Q: The target is a transposase zinc-ribbon domain-containing protein from a Bacteroidales bacterium.

Target sequence: MNFSTFFKRLNHKQFKARFSDTDSCLQWIADIKWASGFTCRKCGNTNYCSGKSPYSRRCTRCKADESATAQTVFHHCRIPLPEAFEMAWMVCHKPEVSTYEIARKLDARQMTCWKFKKRIMQCLEQGQGLELFVPEKKL

Starting minibinder: SEIEEIIEKSGGDKEKLILNIKDAIYGKLDRIDFDIEQIRDFKLSKEEIEKRIRQIKINKEKVEELIEFLKEVI

Backbone model:
Amino acid sequence: MNFSTFFKRLNHKQFKARFSDTDSCLQWIADIKWASGFTCRKCGNTNYCSGKSPYSRRCTRCKADESATAQTVFHHCRIPLPEAFEMAWMVCHKPEVSTYEIARKLDARQMTCWKFKKRIMQCLEQGQGLELFVPEKKL
Amino acid sequence: SEIEEIIEKSGGDKEKLILNIKDAIYGKLDRIDFDIEQIRDFKLSKEEIEKRIRQIKINKEKVEELIEFLKEVI
């Protein structure tokens, strides 16, 4: 089940209570991303230890450190994770929600909302969970 | 219909009705922009390109309908 189905099961009040702080968001991302186990993106090793930051994982072979948000739609998010989660919730509940409405309701910059909404739309079209996937770019 | 849903959601409040119409228009414009960027920036199959062009045309027609409705309200 992808994150869209999970987000759509929660009304706004339930969602905000569930994802009220950065720690709750990171825990959920890590739980989903690594639900099937860890595989090091650099060397393929499946063993890990705790990384440098909360909820990160470090490969025991090559020592590569992977944050919880890496390779997800939330990677390098410039806004606080609870806010980004609320935006994702809005898009999951109402796919036709305008960037204009999102920016107004979250009191956020419209360009920031548009950039993030595009990442969510791409993810939803691929049906692949949290992973940030784009088709092959033109040169 | 989408117009009927917008009217119902607005609950008889003209300012809310106008806002909801505008939000619907911008949602369709967002989708049009997204589909254009996908065609422009990525290697897509001919079938996928044709699908996105059809979606753009449909959303353009929906925007035109919503603009005509907005004119009736204001």

A: All structures and binding effects discussed here are inferred by computation, not measured.

Q: The first step makes the binder changes p.Glu2Gln, p.Asp33Leu and p.Arg52Gln. Glu2 has no steady partner, Asp33 rests against target Trp114, and Arg52 forms a salt bridge with target Glu125. Is this favourable or unfavourable for binding?

A: Unfavourable, by prediction, so the starting design remains the current lead. Leu33 still meets Trp114, but Gln52 loses the salt bridge. That may be the cost, though no change is tested alone.

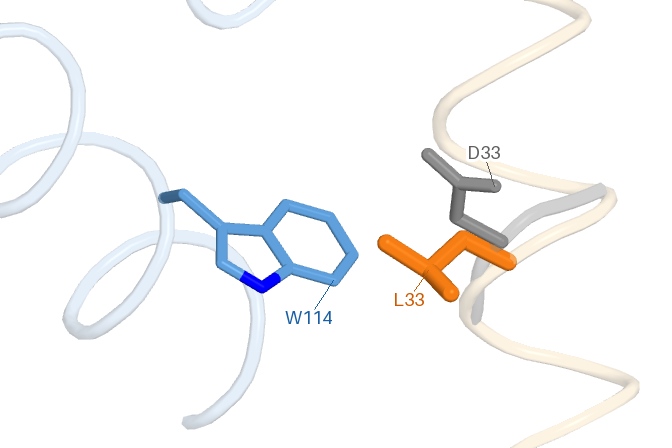
The p.Asp33Leu change beside target Trp114, with the old side chain gray, the new one orange and the target blue. Here and below, any dashes link polar atoms that lie close in one sampled model; only those that persist from model to model count as bonds in the text.

Q: Binder Lys28 has no regular target contact, while Asp30 hydrogen-bonds to target Thr99, touches Trp114 and pairs with Lys117. Would binding be better or worse after p.Lys28Arg and p.Asp30Ile?

A: Far worse, apparently, with no reliable binding position predicted. Isoleucine's side chain offers neither charge nor hydrogen bonds, making it the likelier culprit.

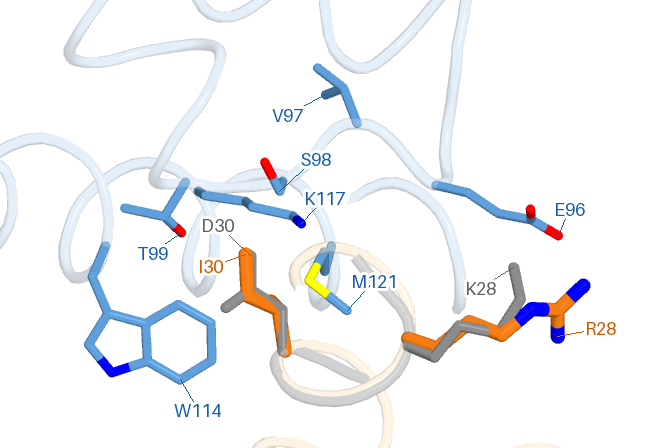
The p.Asp30Ile and p.Lys28Arg changes, overlaid on the earlier pose near target Glu96, Thr99, Trp114 and Lys117.

Q: Binder Asp23 forms a salt bridge with target Arg104 and lies against the like-charged Glu101. Does p.Asp23Asn affect binding?

A: It seems to: predicted binding weakens sharply, and the binder's placement becomes uncertain. Asparagine keeps the size but drops the charge, suggesting that attraction to Arg104 outweighs repulsion from Glu101.

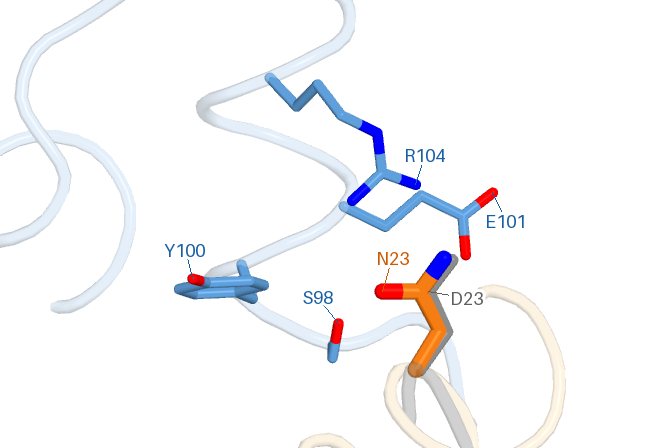
The p.Asp23Asn change, overlaid on the earlier pose near target Glu101 and Arg104.

Q: Binder Phe34 sits against target Met121, and binder Phe42 against the target's Pro135, Glu136 and Lys137. What is expected of p.Phe34Ile with p.Phe42Leu, relative to the current lead?

A: Binding is likely much impaired, and no convincing complex emerges. Both replacements stay hydrophobic, so ring size or shape probably matters at one site or both.

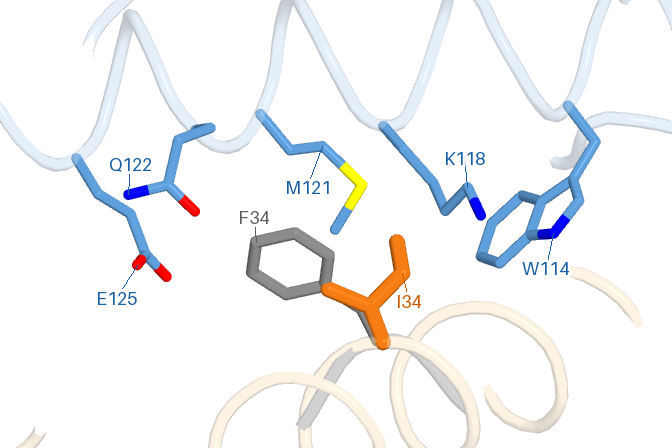
The p.Phe34Ile change, overlaid on the earlier pose near target Met121, Gln122 and Glu125.

Q: Leu19, in the binder's second helix, leans on target Arg104. What does p.Leu19Phe do to the interaction?

A: It loosens the modelled interaction greatly, leaving no dependable docking. The larger ring may crowd Arg104, which also pairs with binder Asp23.

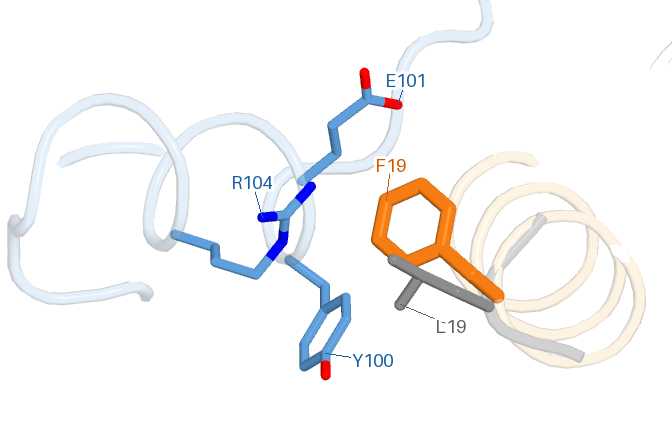
The p.Leu19Phe change near target Tyr100, Glu101 and Arg104.

Q: Binder Asp33 touches target Trp114, and binder Asp41 shares a backbone hydrogen bond with target Lys138. Is p.Asp33Glu with p.Asp41Ser favourable or unfavourable?

A: Favourable, the prediction says, and this becomes the current lead. Both new residues keep the old contacts, while binder Asp30 loses its bond to the side chain of target Thr99. The contacts don't readily explain the gain.

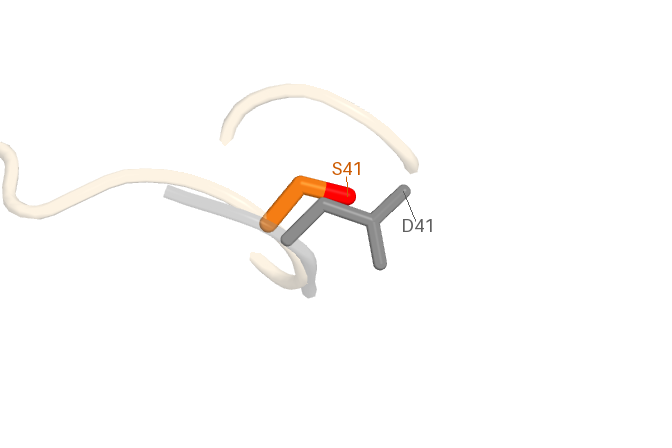
The p.Asp41Ser change, with no target residue close enough to draw.

Q: Binder Asp30 still engages the target's Thr99 backbone, Trp114 and Lys117. Binder Gln38 hydrogen-bonds to target Gln122, and Arg40 grazes target Lys138. Is binding better or worse after p.Asp30Ser, p.Gln38Tyr and p.Arg40Ala?

A: Much worse, as computed, with no settled arrangement. Short, neutral serine cannot replace the salt bridge to Lys117, though the other changes may contribute.

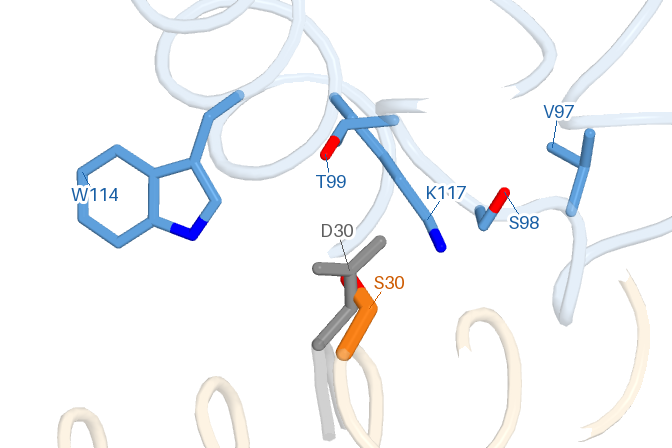
The p.Asp30Ser change near target Thr99, Trp114 and Lys117.

Q: Binder Ser41 bonds to the backbone of target Lys138, and Arg52, in the binder's third helix, pairs with target Glu125. Do p.Ser41Thr and p.Arg52Glu affect binding?

A: They seem to: modelled binding weakens severely, and the binder cannot be placed reliably. Glu52 would turn an attraction into a repulsion, although branched Thr41 could also disturb the backbone.

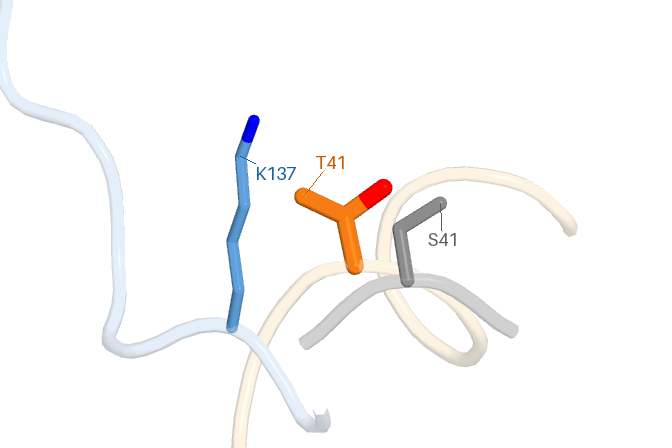
The p.Ser41Thr change, overlaid on the earlier pose near target Lys137.

Q: Binder Tyr26 lies against target Tyr100, and binder Glu33 against target Trp114. What is the expected outcome of p.Tyr26Arg with p.Glu33Lys?

A: Likely far poorer binding than the current lead, without a credible complex. Both add positive charge facing a surface that carries Arg104, Lys117 and Lys118, so repulsion is plausible.

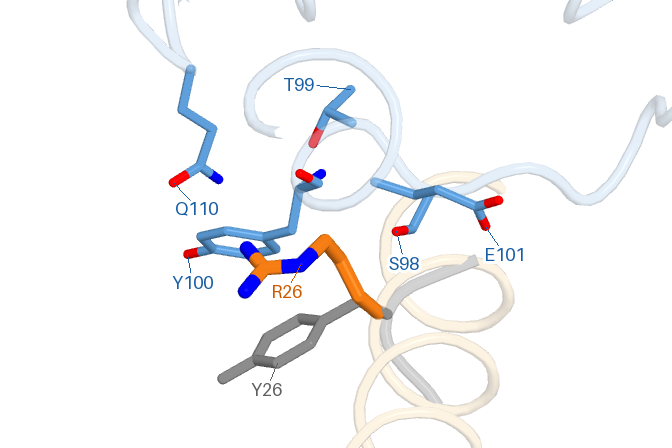
The p.Tyr26Arg change, overlaid on the earlier pose near target Tyr100 and Glu101.

Q: Binder Leu19 meets target Arg104, while Phe42, in a binder loop, nestles against target Gln122 and Val134 through Lys137. What do p.Leu19Glu and p.Phe42His do to the interaction?

A: They are predicted to loosen it drastically, leaving the binder's position unresolved. Both put polar groups in place of hydrophobic ones, probably sacrificing packing.

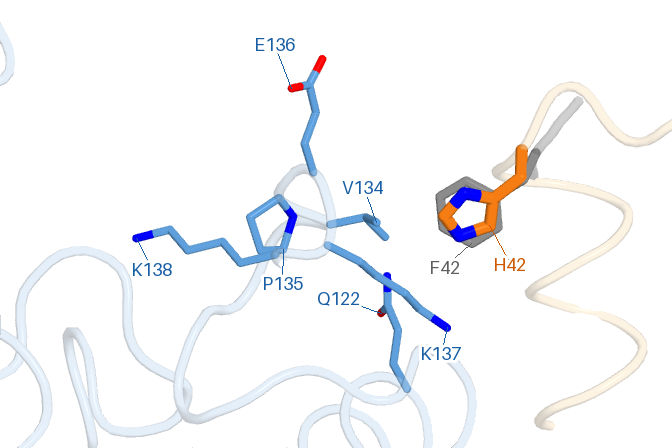
The p.Phe42His change near target Gln122 and Val134 through Lys138.

Q: Binder Tyr26 contacts target Tyr100, and binder Ser41 holds the backbone of target Lys138. Is p.Tyr26Met with p.Ser41Gln favourable or unfavourable?

A: Strongly unfavourable in the prediction. Met26 still reaches Tyr100, but Gln41 only brushes target Lys137 and Lys138. The missing backbone bond may be the greater loss.

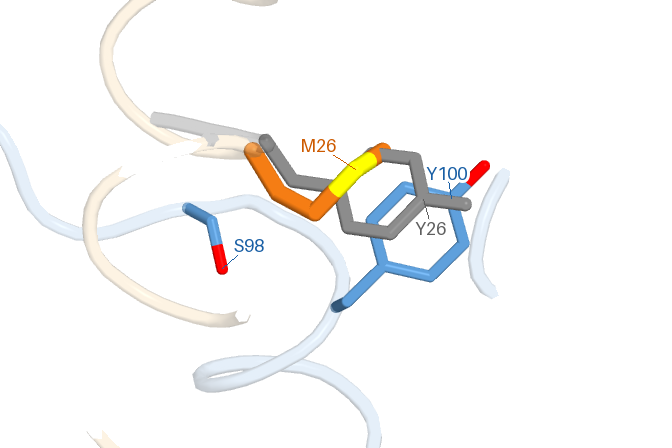
The p.Tyr26Met change near target Ser98 and Tyr100.

Q: In the current lead, binder Phe34 fits against target Met121, Gln122 and Glu125. Would p.Phe34Tyr bind better or worse?

A: Worse, the prediction suggests. Tyr34 keeps those contacts, reaches target Lys118 and hydrogen-bonds to Glu125, so the contacts alone don't account for the decline.

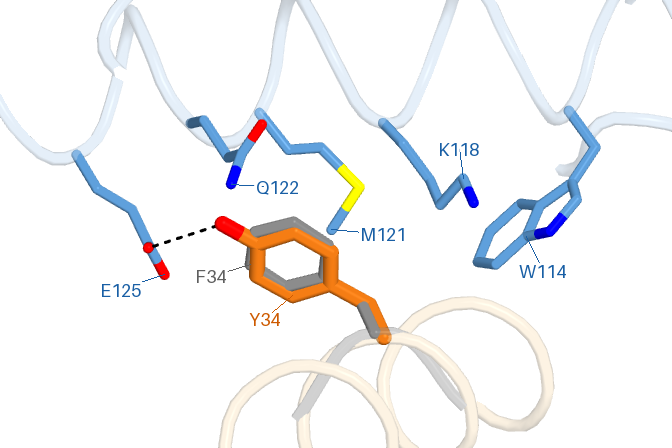
The p.Phe34Tyr change near target Lys118, Met121, Gln122 and Glu125.

Q: Lys9, in the binder's first helix, is near the like-charged target Lys94. Binder Phe42 rests on target Gln122 and Val134 through Lys137. Do p.Lys9Ala and p.Phe42His affect binding?

A: Apparently so: computed binding weakens. Ala9 makes no lasting contact, His42 shifts to target Leu139, and binder Ile39 loses its backbone hydrogen bond to target Lys138. A poorer hold on this target loop probably outweighs any relief from repulsion.

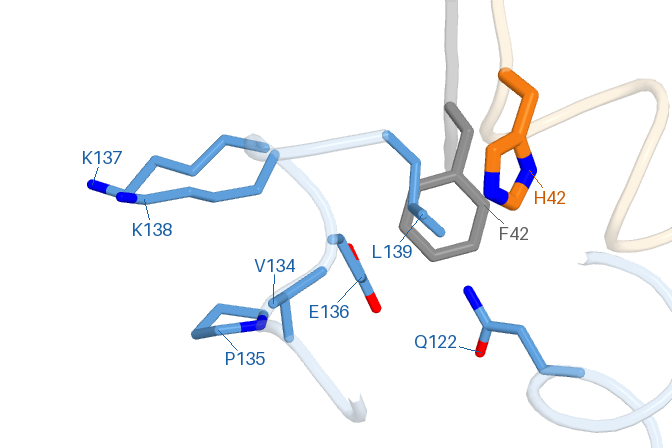
The p.Phe42His change near target Gln122 and Val134 through Leu139.

Q: Binder Asp30 meets the target's Thr99 backbone, Trp114 and Lys117; Phe34 meets its Met121, Gln122 and Glu125; and Ser41 bonds to its Lys138. What is expected of p.Asp30Glu, p.Phe34Tyr and p.Ser41Asn?

A: Predicted binding improves, and all three enter the current lead. Glu30 keeps its partners, touches target Ser98 and restores the bond to Thr99's side chain. Tyr34 hydrogen-bonds to Glu125 and the Gln122 backbone, while Asn41 keeps the Lys138 bond. Glutamate's longer reach is a plausible explanation, since Tyr34 alone fares worse, but its effect isn't isolated.

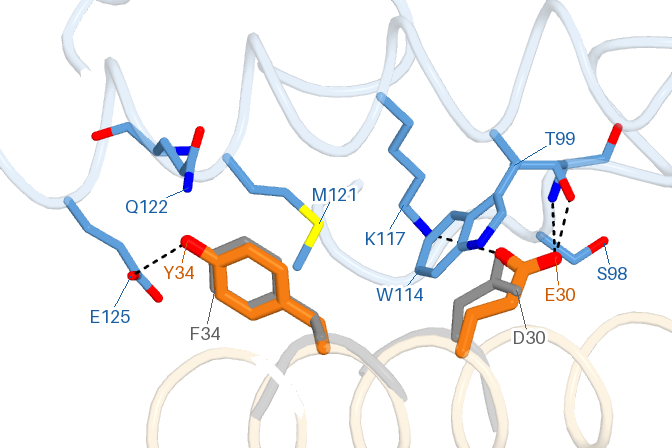
The p.Asp30Glu and p.Phe34Tyr changes near target Thr99, Lys117, Gln122 and Glu125.

Q: With binder Tyr26 against target Tyr100 and binder Asn41 bonded to target Lys138, what do p.Tyr26Met and p.Asn41Tyr do?

A: Nothing notable; the modelled interaction holds, and the current lead stays. Met26 and Tyr41 preserve both contacts. This hints that the earlier loss with Met26 owes more to Gln41, although the surrounding sequence differs.

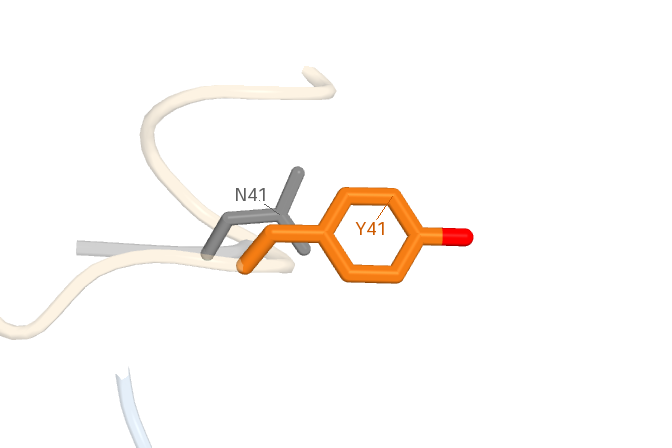
The p.Asn41Tyr change, with no target residue near enough to show.

Q: Binder Arg31 presses against target Met121 and forms a salt bridge with target Glu125. Is p.Arg31Gln favourable or unfavourable?

A: Favourable, as computed, and it joins the current lead. Gln31 only skims target Pro95, Glu96, Lys117 and Met121, while binder Tyr34 gains contact with target Lys118. Perhaps a smaller, neutral residue sits more easily near Lys117, and Glu125 is adequately served by binder Tyr34 and Arg52.

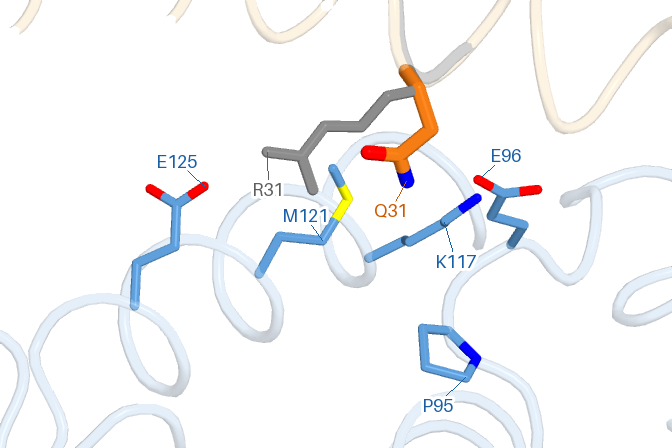
The p.Arg31Gln change near target Pro95, Glu96, Lys117, Met121 and Glu125.

Q: Binder Leu19 touches target Arg104, Ile39 bonds through its backbone to target Lys138, and Phe42 lies on target Pro135 and Lys137. Is binding better or worse after p.Leu19Trp, p.Ile39Glu and p.Phe42Ser?

A: Far worse, by prediction, with no clear docking. Tryptophan may crowd Arg104 and serine removes the ring at the target loop, but the three effects can't be separated.

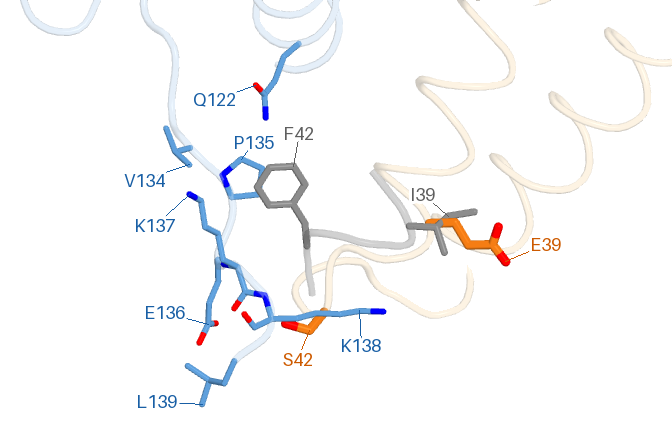
The p.Phe42Ser and p.Ile39Glu changes, overlaid on the earlier pose near target Pro135, Lys137 and Lys138.

Q: Binder Glu30 engages target Ser98, Thr99, Trp114 and Lys117, and Phe42 meets target Pro135 and Lys137. Binder Lys43 touches target Lys138 and holds Glu136 by a backbone bond and a salt bridge. Do p.Glu30Asn, p.Phe42Trp and p.Lys43Tyr affect binding?

A: They seem to: predicted binding falls steeply, and no trustworthy complex forms. Removing the charges that pair with Lys117 and Glu136 is a likely cause, and tryptophan may also fit poorly.

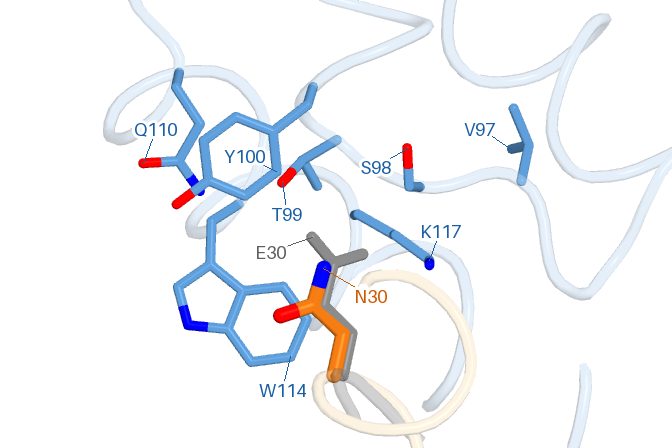
The p.Glu30Asn change, overlaid on the earlier pose near target Thr99, Trp114 and Lys117.

Q: Binder Glu30 bonds to target Thr99 and Lys117, and binder Arg52 pairs with target Glu125. What is expected of p.Glu30Trp with p.Arg52Tyr?

A: Binding is likely greatly impaired relative to the current lead, with no well-defined position predicted. Bulky neutral rings replace both salt-bridging residues, probably adding crowding to the loss of attraction.

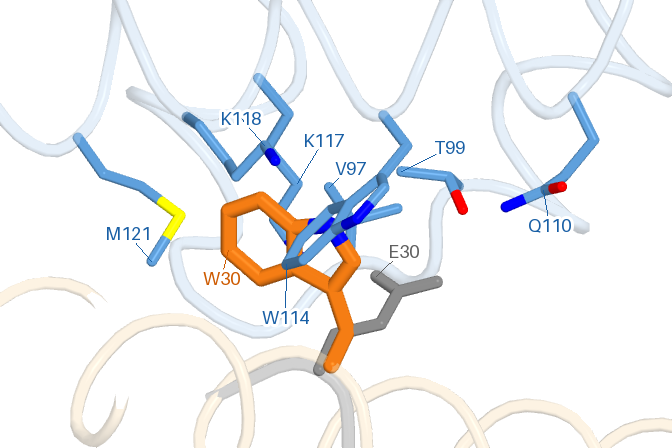
The p.Glu30Trp change, overlaid on the earlier pose near target Thr99, Trp114 and Lys117.

Q: Which design is best overall?

A: The one carrying p.Asp30Glu, p.Arg31Gln, p.Asp33Glu, p.Phe34Tyr and p.Asp41Asn relative to the start. It is predicted to bind far better than the starting design, with a confidently modelled interface.

Final sequence: SEIEEIIEKSGGDKEKLILNIKDAIYGKLEQIEYDIEQIRNFKLSKEEIEKRIRQIKINKEKVEELIEFLKEVI

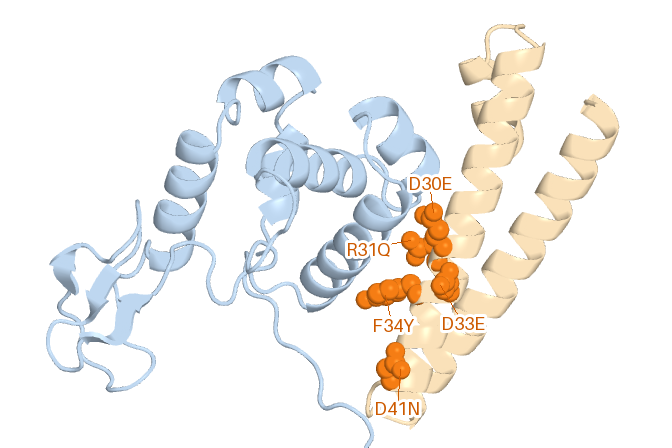
The whole final complex, with the target pale blue, the binder pale orange and side chains that differ from the start as orange spheres.

Q: What does this target want from a binder?

A: The predictions favour acidic residues along the binder's second helix, facing the target's positive charges: Asp23 for Arg104, Glu30 for Lys117 and nearby Thr99, and Glu37, which is never varied, for Lys118. On the same helix they favour leucine at 19 and glutamine over arginine at 31. Binder Tyr26 and Glu33 cover target Tyr100 and Trp114, and an aromatic ring at 34 covers target Met121, though tyrosine there comes out ahead only alongside other changes.

The target loop from Pro135 to Lys138 appears to be held by binder Phe42 and by backbone bonds from binder positions 39, 41 and 43. Several side chains seem acceptable at 41, provided that bond survives. Binder Lys43 and Arg52 supply positive partners for target Glu136 and Glu125.

The predictions argue against neutralising binder Asp23 or putting a large ring at 19. With less certainty, since the changes come in groups, they also disfavour losing the acid at 30, replacing Phe42 or Arg52, and adding positive charge at 26 and 33.